# Varying an antibody against the S1 domain of RRP5

The target was an S1 motif domain from RRP5, an rRNA biogenesis protein of Arabidopsis thaliana. The binding site covered several strands, their neighboring loops and a helical stretch, and it mixed nonpolar side chains with charges of both signs. The binder was an antibody Fv, a pair of heavy and light variable domains. Every structure and effect reported here came from computational prediction, and none was measured.

Target sequence: GQCVIGYVYKVDKEWVWLAVSRNVTARIFILDTSCKAHELEEFERRFPIGKAVSGYVLTYNKEKKTLRLVQR

Starting antibody: VH: EVQLVQSGAEVKKPGSSVKVSCKASGGIFNDYDISWVRQAPGQGLEWMGVIVPRFGIINYAQKFQGRVTITADESTSTAYMELSSLRSEDTAVYYCARSKLRSYGARYFQYWGQGTLVTVSS VL: NFMLTQPHSVSESPGKTVTISCTRSSGRIEKSYVQWYQQRPGSAPTTVIYDDDKRASGVPDRFSGSIDSSSNSASLTISGLKTEDEADYYCQSDDSSENADVFGGGTKLTVL

Predicted structure:
Amino acid sequence: GQCVIGYVYKVDKEWVWLAVSRNVTARIFILDTSCKAHELEEFERRFPIGKAVSGYVLTYNKEKKTLRLVQR
Amino acid sequence: EVQLVQSGAEVKKPGSSVKVSCKASGGIFNDYDISWVRQAPGQGLEWMGVIVPRFGIINYAQKFQGRVTITADESTSTAYMELSSLRSEDTAVYYCARSKLRSYGARYFQYWGQGTLVTVSS
Amino acid sequence: NFMLTQPHSVSESPGKTVTISCTRSSGRIEKSYVQWYQQRPGSAPTTVIYDDDKRASGVPDRFSGSIDSSSNSASLTISGLKTEDEADYYCQSDDSSENADVFGGGTKLTVL
């Protein structure tokens, strides 16, 4: 449940990838973003490199130091 | 125009370490990531890991986790790959490669260094 | 973690068409991007196709890429084959859940 802010460094077909700190990354599954399904084709415009994005922690992978976030 | 120049060939003994450098020129250093890819003689390409200097992100292939260290120095526009506990099967040409950061799409290696031959022999 | 499997070698005559396959062992190929690289002996690889089907700058339109979801594979097709096309070809894709890259084993193309 914590709210975390990260900066977009990569967007692929399934995930928005965020830099949270030097050692911690985060990712948001496309369907877990605030984007509606019909907006998926504009996804790259919504998440330009360096954009600050916030989300709530769903899980944490300790070995990869990667958070999975949701925006609802 | 982005160019990548790597350090020269090295001959190493088993159990030692090697550190290969990759100096980038042209373009803005932090607009690109840097991957390391090796190729053993007569074999295919093998991805080792990546550094994304703009965000300080580093990721390694599972096979090399614990033996490889990738770093970058923005002030000199140079990336480094260090491989430890060398074995004879680590004999390969080691390439650095760069992909421009994109908000959509995957990494594709647009620019490659000339390669650095590392020979591990007794 | 996954593997990309390519045939070890393919051959064909000048002017003909060849197709090189790249099969993904786990996960769905259509949920990632596939790149193709050409490597001549003694040289670093160069990009031919990126993002499944887009040609890199300077690559002739006789090179094309495609994805087949039913076989979980990608293909590089070279039509109007020329002797200069003789090289090793590698596919590459990413593991979107692991933020990692994987190369196929490579295919030696011989032009008779």

Numbering runs sequentially along each chain and follows no antibody scheme. Antibody residues are labeled heavy or light.

In the starting model, heavy CDR2 lay against target Tyr9, Ala19, Thr25 and Ile49, while heavy CDR3 reached target Glu44 and Pro48. The light chain met target Lys13 and Glu14, and its CDR3 extended toward target Trp17, Arg27 and Lys64. Each variant was built on the running best and compared with it.

1. What mutating light lysine 31 to alanine did to predicted binding was strengthen it. The lysine had packed against target Glu14 and formed a salt bridge with it, whereas alanine only grazed target Lys13 and Glu14. Elsewhere, light Ser96 gained a hydrogen bond to target Asp12. An exposed salt bridge can be worth little, and removing the long side chain may have let nearby loops settle better. This variant became the running best.

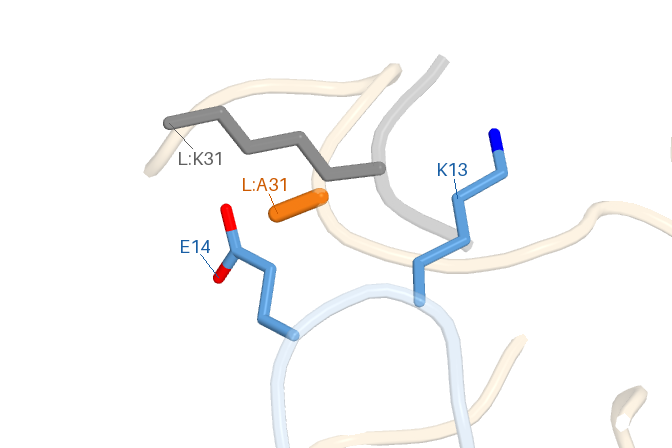
Light lysine 31 to alanine beside target Lys13 and Glu14, with the old side chain gray, the new one orange and target residues blue. The close-ups each come from a single predicted structure, whose polar contacts are dashed; the text goes by what most predictions agree on, which may be fewer bonds.

2. Think of heavy glycine 105 to proline as a large downgrade to modelled binding. The glycine had shared a backbone-to-backbone hydrogen bond with target Val11, and the variant could not be placed reliably on the target. Proline lacks an amide hydrogen and restricts backbone angles, either of which could have disrupted this part of heavy CDR3.

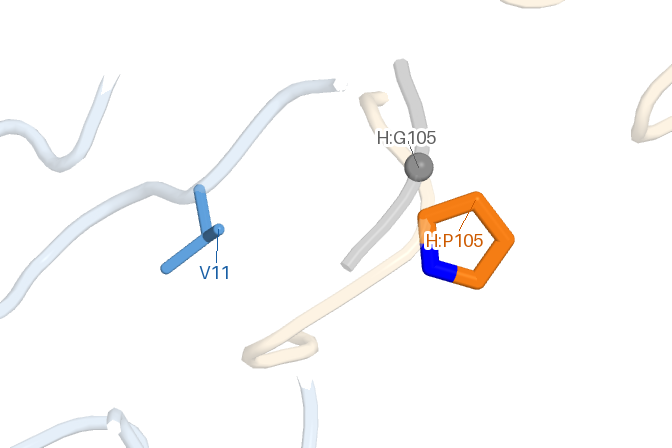
Heavy glycine 105 to proline, with target Val11.

3. With light serine 32 changed to glycine, the antibody was expected to bind less strongly. The serine had made a backbone hydrogen bond with target Lys13, but the variant yielded no dependable arrangement to inspect. Glycine's extra flexibility may have loosened the loop facing that lysine.

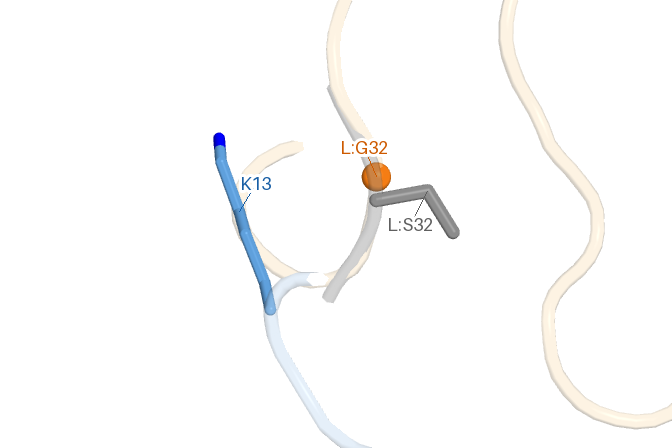
Light serine 32 to glycine, with target Lys13.

4. The predicted consequence of heavy arginine 107 to tyrosine was greatly weakened binding. The arginine had sat close to target Lys10, so the mutation removed an apparent repulsion between positive charges. Even so, no convincing complex emerged. The contacts did not explain this result.

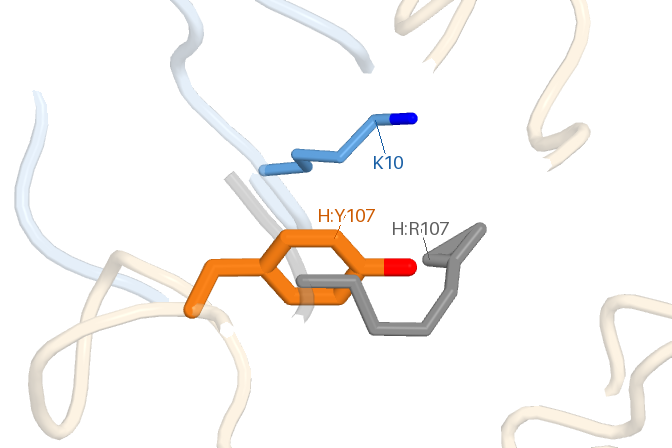
Heavy arginine 107 to tyrosine near target Lys10, overlaid on the earlier design's pose.

5. The bottom line on heavy phenylalanine 55 to tyrosine, heavy serine 103 to isoleucine and light serine 32 to aspartate was far poorer predicted binding. Heavy Phe55 had rested on target Tyr9, Ala19, Ile49 and Gly50, heavy Ser103 had touched target Pro48, and light Ser32 had hydrogen-bonded with target Lys13. The variant's placement was uncertain. A hydroxyl might suit the largely nonpolar patch poorly, but no single mutation could be blamed.

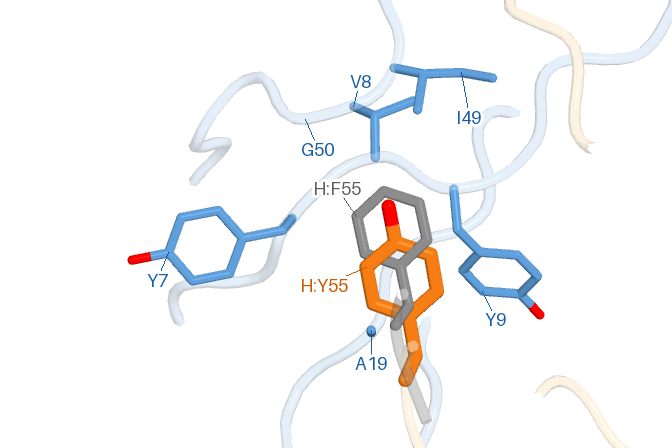
Heavy phenylalanine 55 to tyrosine among target Tyr7, Tyr9, Ala19 and Ile49.

6. In models of the complex, the variant combining heavy tyrosine 104 to serine, light alanine 31 to glutamine and light tyrosine 33 to glutamine bound less favorably than the running best. Heavy Ser104 packed against target Glu44, where the tyrosine had only brushed target Val11. Light Gln31 stayed peripheral, and light Gln33 kept the contact with target Lys13. However, heavy Phe55 lost touch with target Gly50, and light Ser32 lost its hydrogen bond. Losing the ring beside target Lys13 was one possible cause.

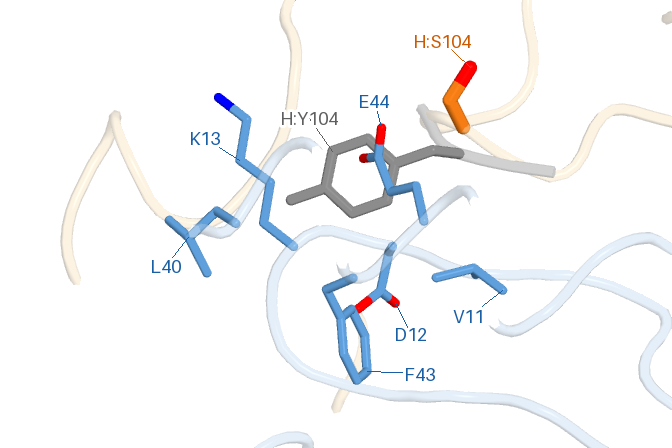
Heavy tyrosine 104 to serine near target Val11, Leu40, Phe43 and Glu44.

7. What light tyrosine 33 to valine did to computed binding was weaken it sharply. The tyrosine had lain against target Lys13, and with valine the model found no trustworthy fit. A broad aromatic ring can support a lysine's long side chain in a way that valine and glutamine probably cannot, which would fit both this variant and the previous one.

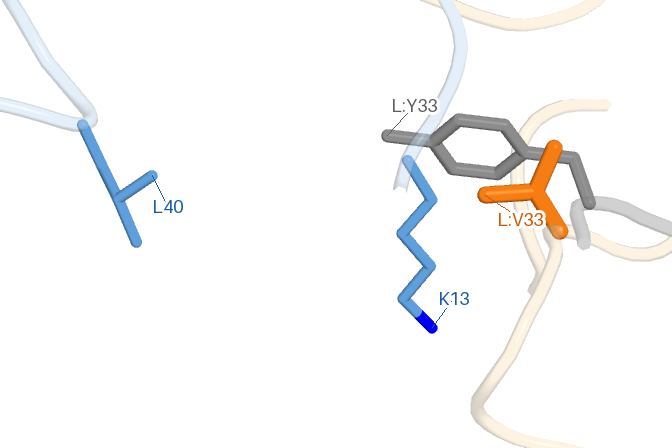
Light tyrosine 33 to valine, with target Lys13 and Leu40.

8. Light serine 97 to aspartate amounted to an upgrade in predicted binding. In the running best, the serine had only skimmed target Arg27 and Lys64. Aspartate formed a salt bridge with that arginine, and light Arg28 gained another with target Glu14. Placing a negative charge beside the target's arginine was the likely benefit. The mutation joined light Ala31 in the running best.

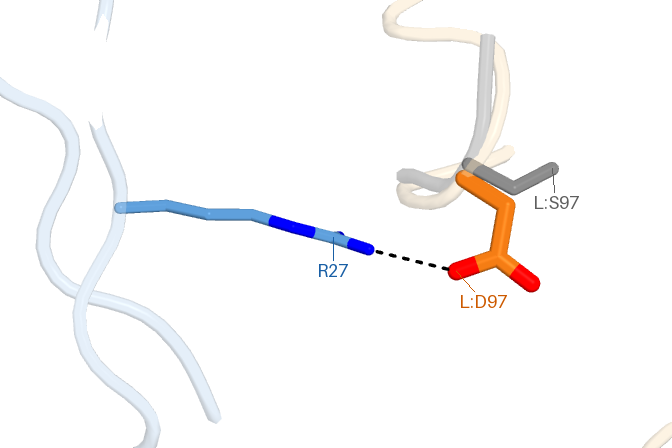
Light serine 97 to aspartate, with target Arg27.

9. Given heavy arginine 54 to threonine, heavy phenylalanine 55 to leucine and light aspartate 52 to glutamate, the antibody was predicted to bind much less strongly. Heavy Thr54 gave up the arginine's faint contact with target Ile49 and Gly50. Heavy Leu55 also lost those two residues, although it still met target Tyr9 and Ala19. Light Glu52 preserved the salt bridge to target Lys13. Reduced coverage of the nonpolar patch was a plausible cause, but the mutations were not tested separately.

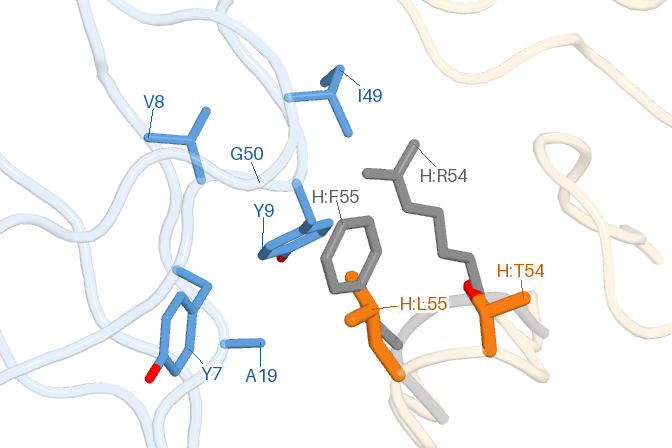
Heavy phenylalanine 55 to leucine and arginine 54 to threonine, near target Tyr9, Ala19, Ile49 and Gly50.

10. The consequence of heavy tyrosine 104 to asparagine was essentially preserved binding in the model. Both side chains packed against target Glu44. Heavy Ser103 picked up a contact with target Val11, while light Ser96 lost its hydrogen bond to target Asp12. The ring appeared dispensable here, but with no clear gain the running best kept its tyrosine.

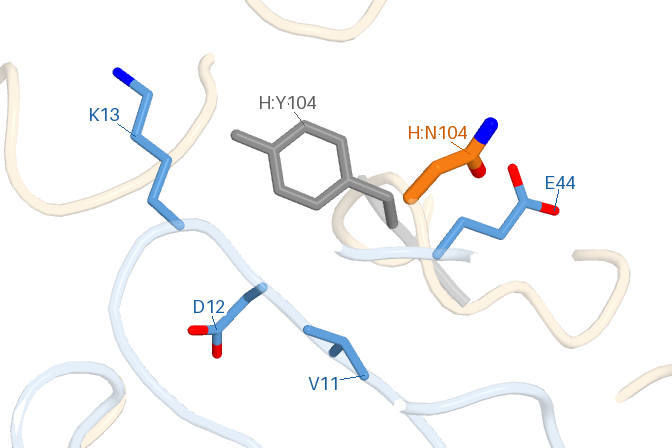
Heavy tyrosine 104 to asparagine near target Val11, Asp12, Lys13 and Glu44.

11. For heavy serine 103 to lysine, heavy tyrosine 104 to lysine and light serine 32 to glutamate, the bottom line was much poorer computed binding. The original residues had met target Pro48, Glu44 and Lys13, respectively, and the variant had no reliable bound structure. The new charges looked complementary to the target's glutamate and lysine, but long side chains may not have fitted where the serines sat.

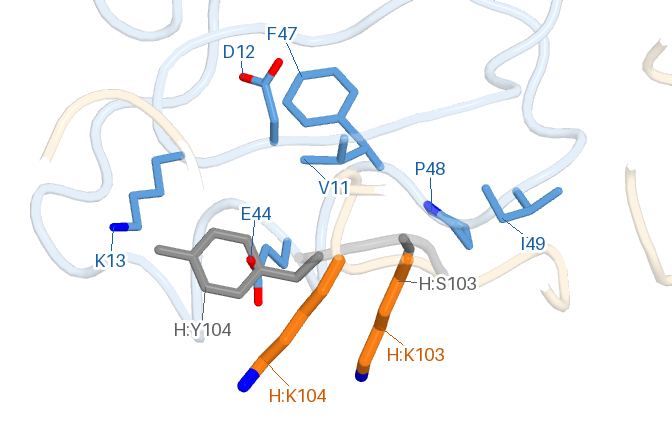
Heavy serine 103 and tyrosine 104, each to lysine, near target Val11, Glu44, Pro48 and Ile49.

12. In the modelled complex, the light arginine 28 to histidine variant bound less favorably than the running best. Arginine had formed a salt bridge with target Glu14, whereas histidine made no consistent contact. Being shorter and mostly uncharged at neutral pH, histidine probably lacked both the reach and the attraction.

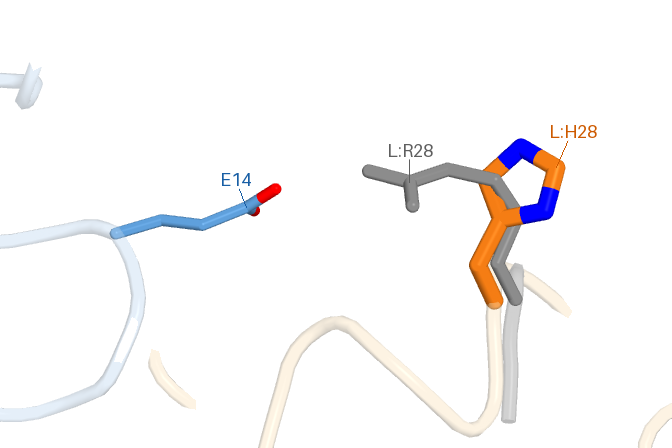
Light arginine 28 to histidine, with target Glu14.

13. What heavy phenylalanine 55 to tyrosine, light serine 32 to arginine and light aspartate 97 to tyrosine did together was greatly weaken predicted binding. These positions had supplied the packing around target Tyr9 and Ile49, a hydrogen bond with target Lys13 and the salt bridge to target Arg27. The new complex was too uncertain to interpret. Removing the acid, adding a positive charge near the target's lysine and making the ring more polar could each have contributed.

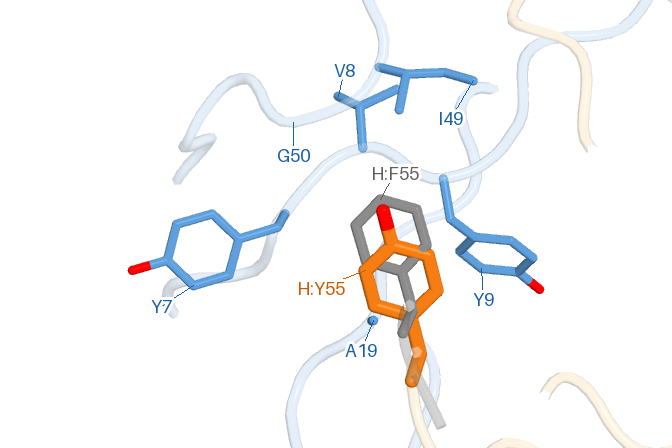
Heavy phenylalanine 55 to tyrosine, with target Tyr9, Ala19, Ile49 and Gly50.

14. Think of heavy isoleucine 57 to valine, light alanine 31 to serine and light asparagine 99 to glutamate as a joint upgrade to predicted binding. Heavy Val57 kept target Tyr9 and Thr25 but lost Ala19, and light Ser31 remained at the margin. Light Glu99 still lay against target Trp17, and it traded the asparagine's hydrogen bonds to target Tyr9 and Lys10 for packing against target Lys64 and Thr66 and a hydrogen bond to the latter. Light Glu98 gained a backbone hydrogen bond with target Lys64, while the light Arg28 salt bridge and the bond from light Ser96 to target Asp12 disappeared. Closer engagement around the target's Lys64 may have outweighed those losses, though no mutation was isolated. All three were carried forward.

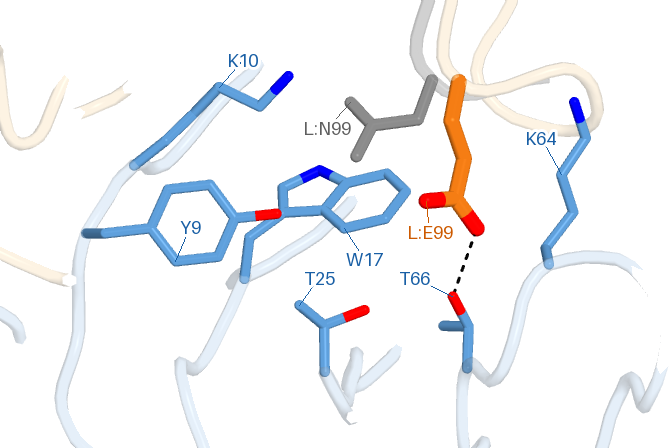
Light asparagine 99 to glutamate among target Tyr9, Lys10, Trp17, Lys64 and Thr66.

15. With heavy arginine 102 to glutamine, heavy serine 103 to aspartate and light glutamate 99 to serine, the antibody was expected to bind far less strongly. Heavy Arg102 had made only glancing contacts, but heavy Ser103 had nestled against target Val11, Pro48 and Ile49, and light Glu99 had engaged target Trp17, Lys64 and Thr66. The variant could not be positioned with confidence. A charge in the serine's nonpolar surroundings may have been costly, as may the shorter side chain at light position 99.

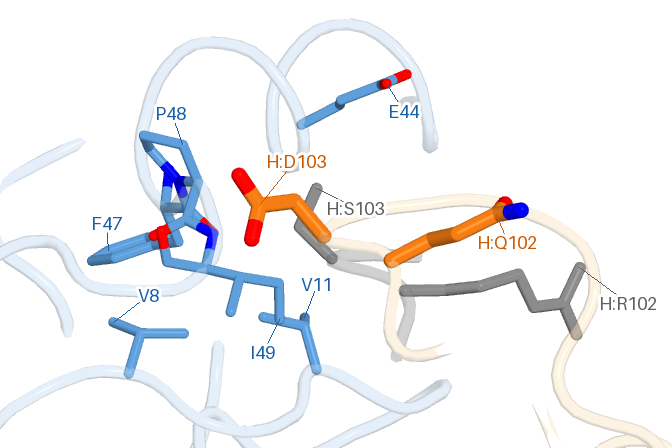
Heavy serine 103 to aspartate and arginine 102 to glutamine near target Val11, Pro48 and Ile49, overlaid on the earlier design's pose.

16. The computed consequence of light glutamate 98 to threonine was weakened binding. Glutamate had held target Lys64 through a salt bridge and a backbone hydrogen bond, while threonine scarcely reached it. Neighboring light Glu99 also let go of target Lys64 and Thr66 and hydrogen-bonded to target Tyr9. New packing of heavy Tyr104 against target Arg45 and light Tyr33 against target Glu44 apparently did not compensate, suggesting that the acid helped anchor light CDR3.

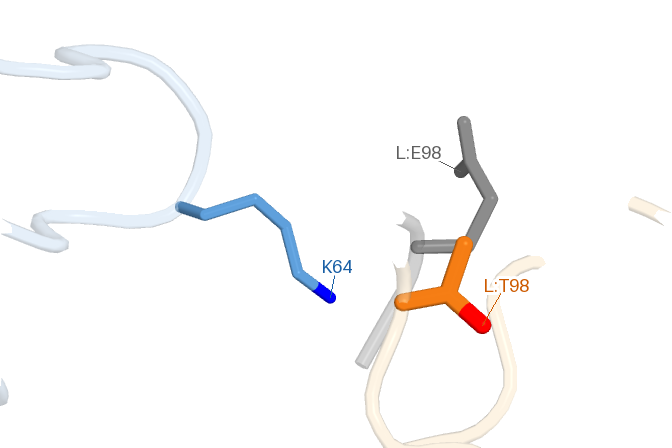
Light glutamate 98 to threonine, with target Lys64.

17. The bottom line on heavy glycine 105 to glutamine was predicted binding left about the same. By this stage the glycine only brushed target Val11 and Asp12, and glutamine likewise grazed Val11. Light Ser32 lost its hydrogen bond with target Lys13 at no evident cost. Since a side chain was tolerated here, proline's earlier effect more likely arose from its unusual backbone than from its bulk. The running best kept glycine.

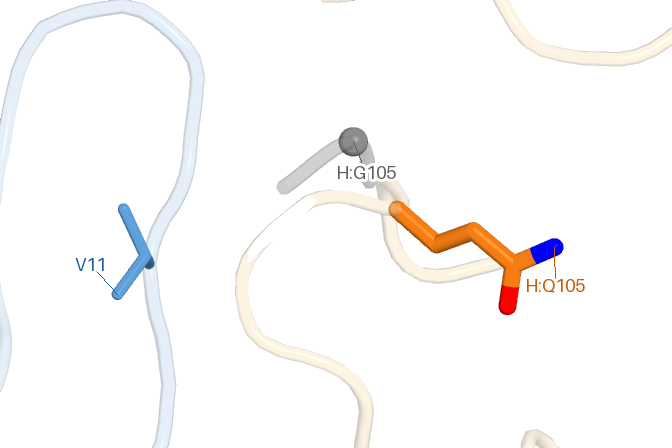
Heavy glycine 105 to glutamine, with target Val11.

The best design overall was variant 14, which differed from the start by heavy isoleucine 57 to valine, light lysine 31 to serine, light serine 97 to aspartate and light asparagine 99 to glutamate. Its predicted binding was far better than the starting antibody's, and its interface was modelled with moderate confidence.

Final antibody: VH: EVQLVQSGAEVKKPGSSVKVSCKASGGIFNDYDISWVRQAPGQGLEWMGVIVPRFGVINYAQKFQGRVTITADESTSTAYMELSSLRSEDTAVYYCARSKLRSYGARYFQYWGQGTLVTVSS VL: NFMLTQPHSVSESPGKTVTISCTRSSGRIESSYVQWYQQRPGSAPTTVIYDDDKRASGVPDRFSGSIDSSSNSASLTISGLKTEDEADYYCQSDDSDEEADVFGGGTKLTVL

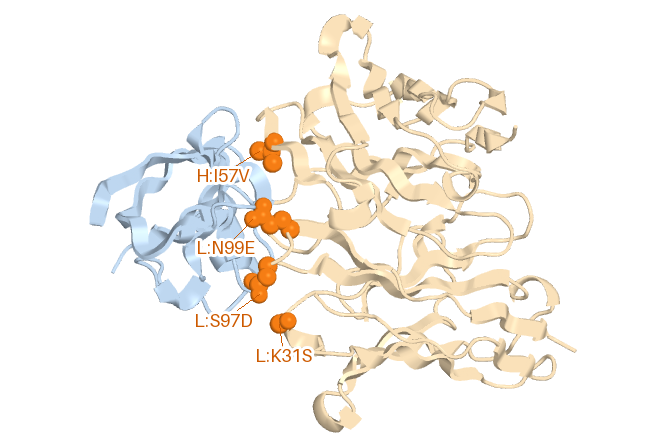
The whole final complex, with the target pale blue, the antibody pale orange and side chains that differ from the start as orange spheres.

Against this target, the predictions favored an acidic run in light CDR3: light Asp97 paired with target Arg27, light Glu98 with target Lys64, and light Glu99 lying against target Trp17, Lys64 and Thr66. Around target Lys13, they favored an aromatic ring at light position 33 and serine at light 32, alongside the salt bridge from light Asp52. A small residue did better than lysine at light 31, and arginine did better than histidine at light 28, although the final model lacked its salt bridge.

On the heavy chain, the favored design spread Phe55 across target Tyr7, Tyr9, Ala19, Ile49 and Gly50, with a nonpolar neighbor at heavy 57 and a small, uncharged serine at heavy 103 against target Val11, Pro48 and Ile49. Those preferences were less certain because these positions changed only in combinations. Heavy 104 tolerated asparagine, and heavy 105 tolerated glutamine.

The predictions argued against proline at heavy 105, glycine at light 32, valine at light 33 and threonine at light 98, and more tentatively against bulky or charged replacements for heavy Ser103 and light Ser32. They also favored keeping heavy Arg107 over tyrosine, despite the like charge on nearby target Lys10.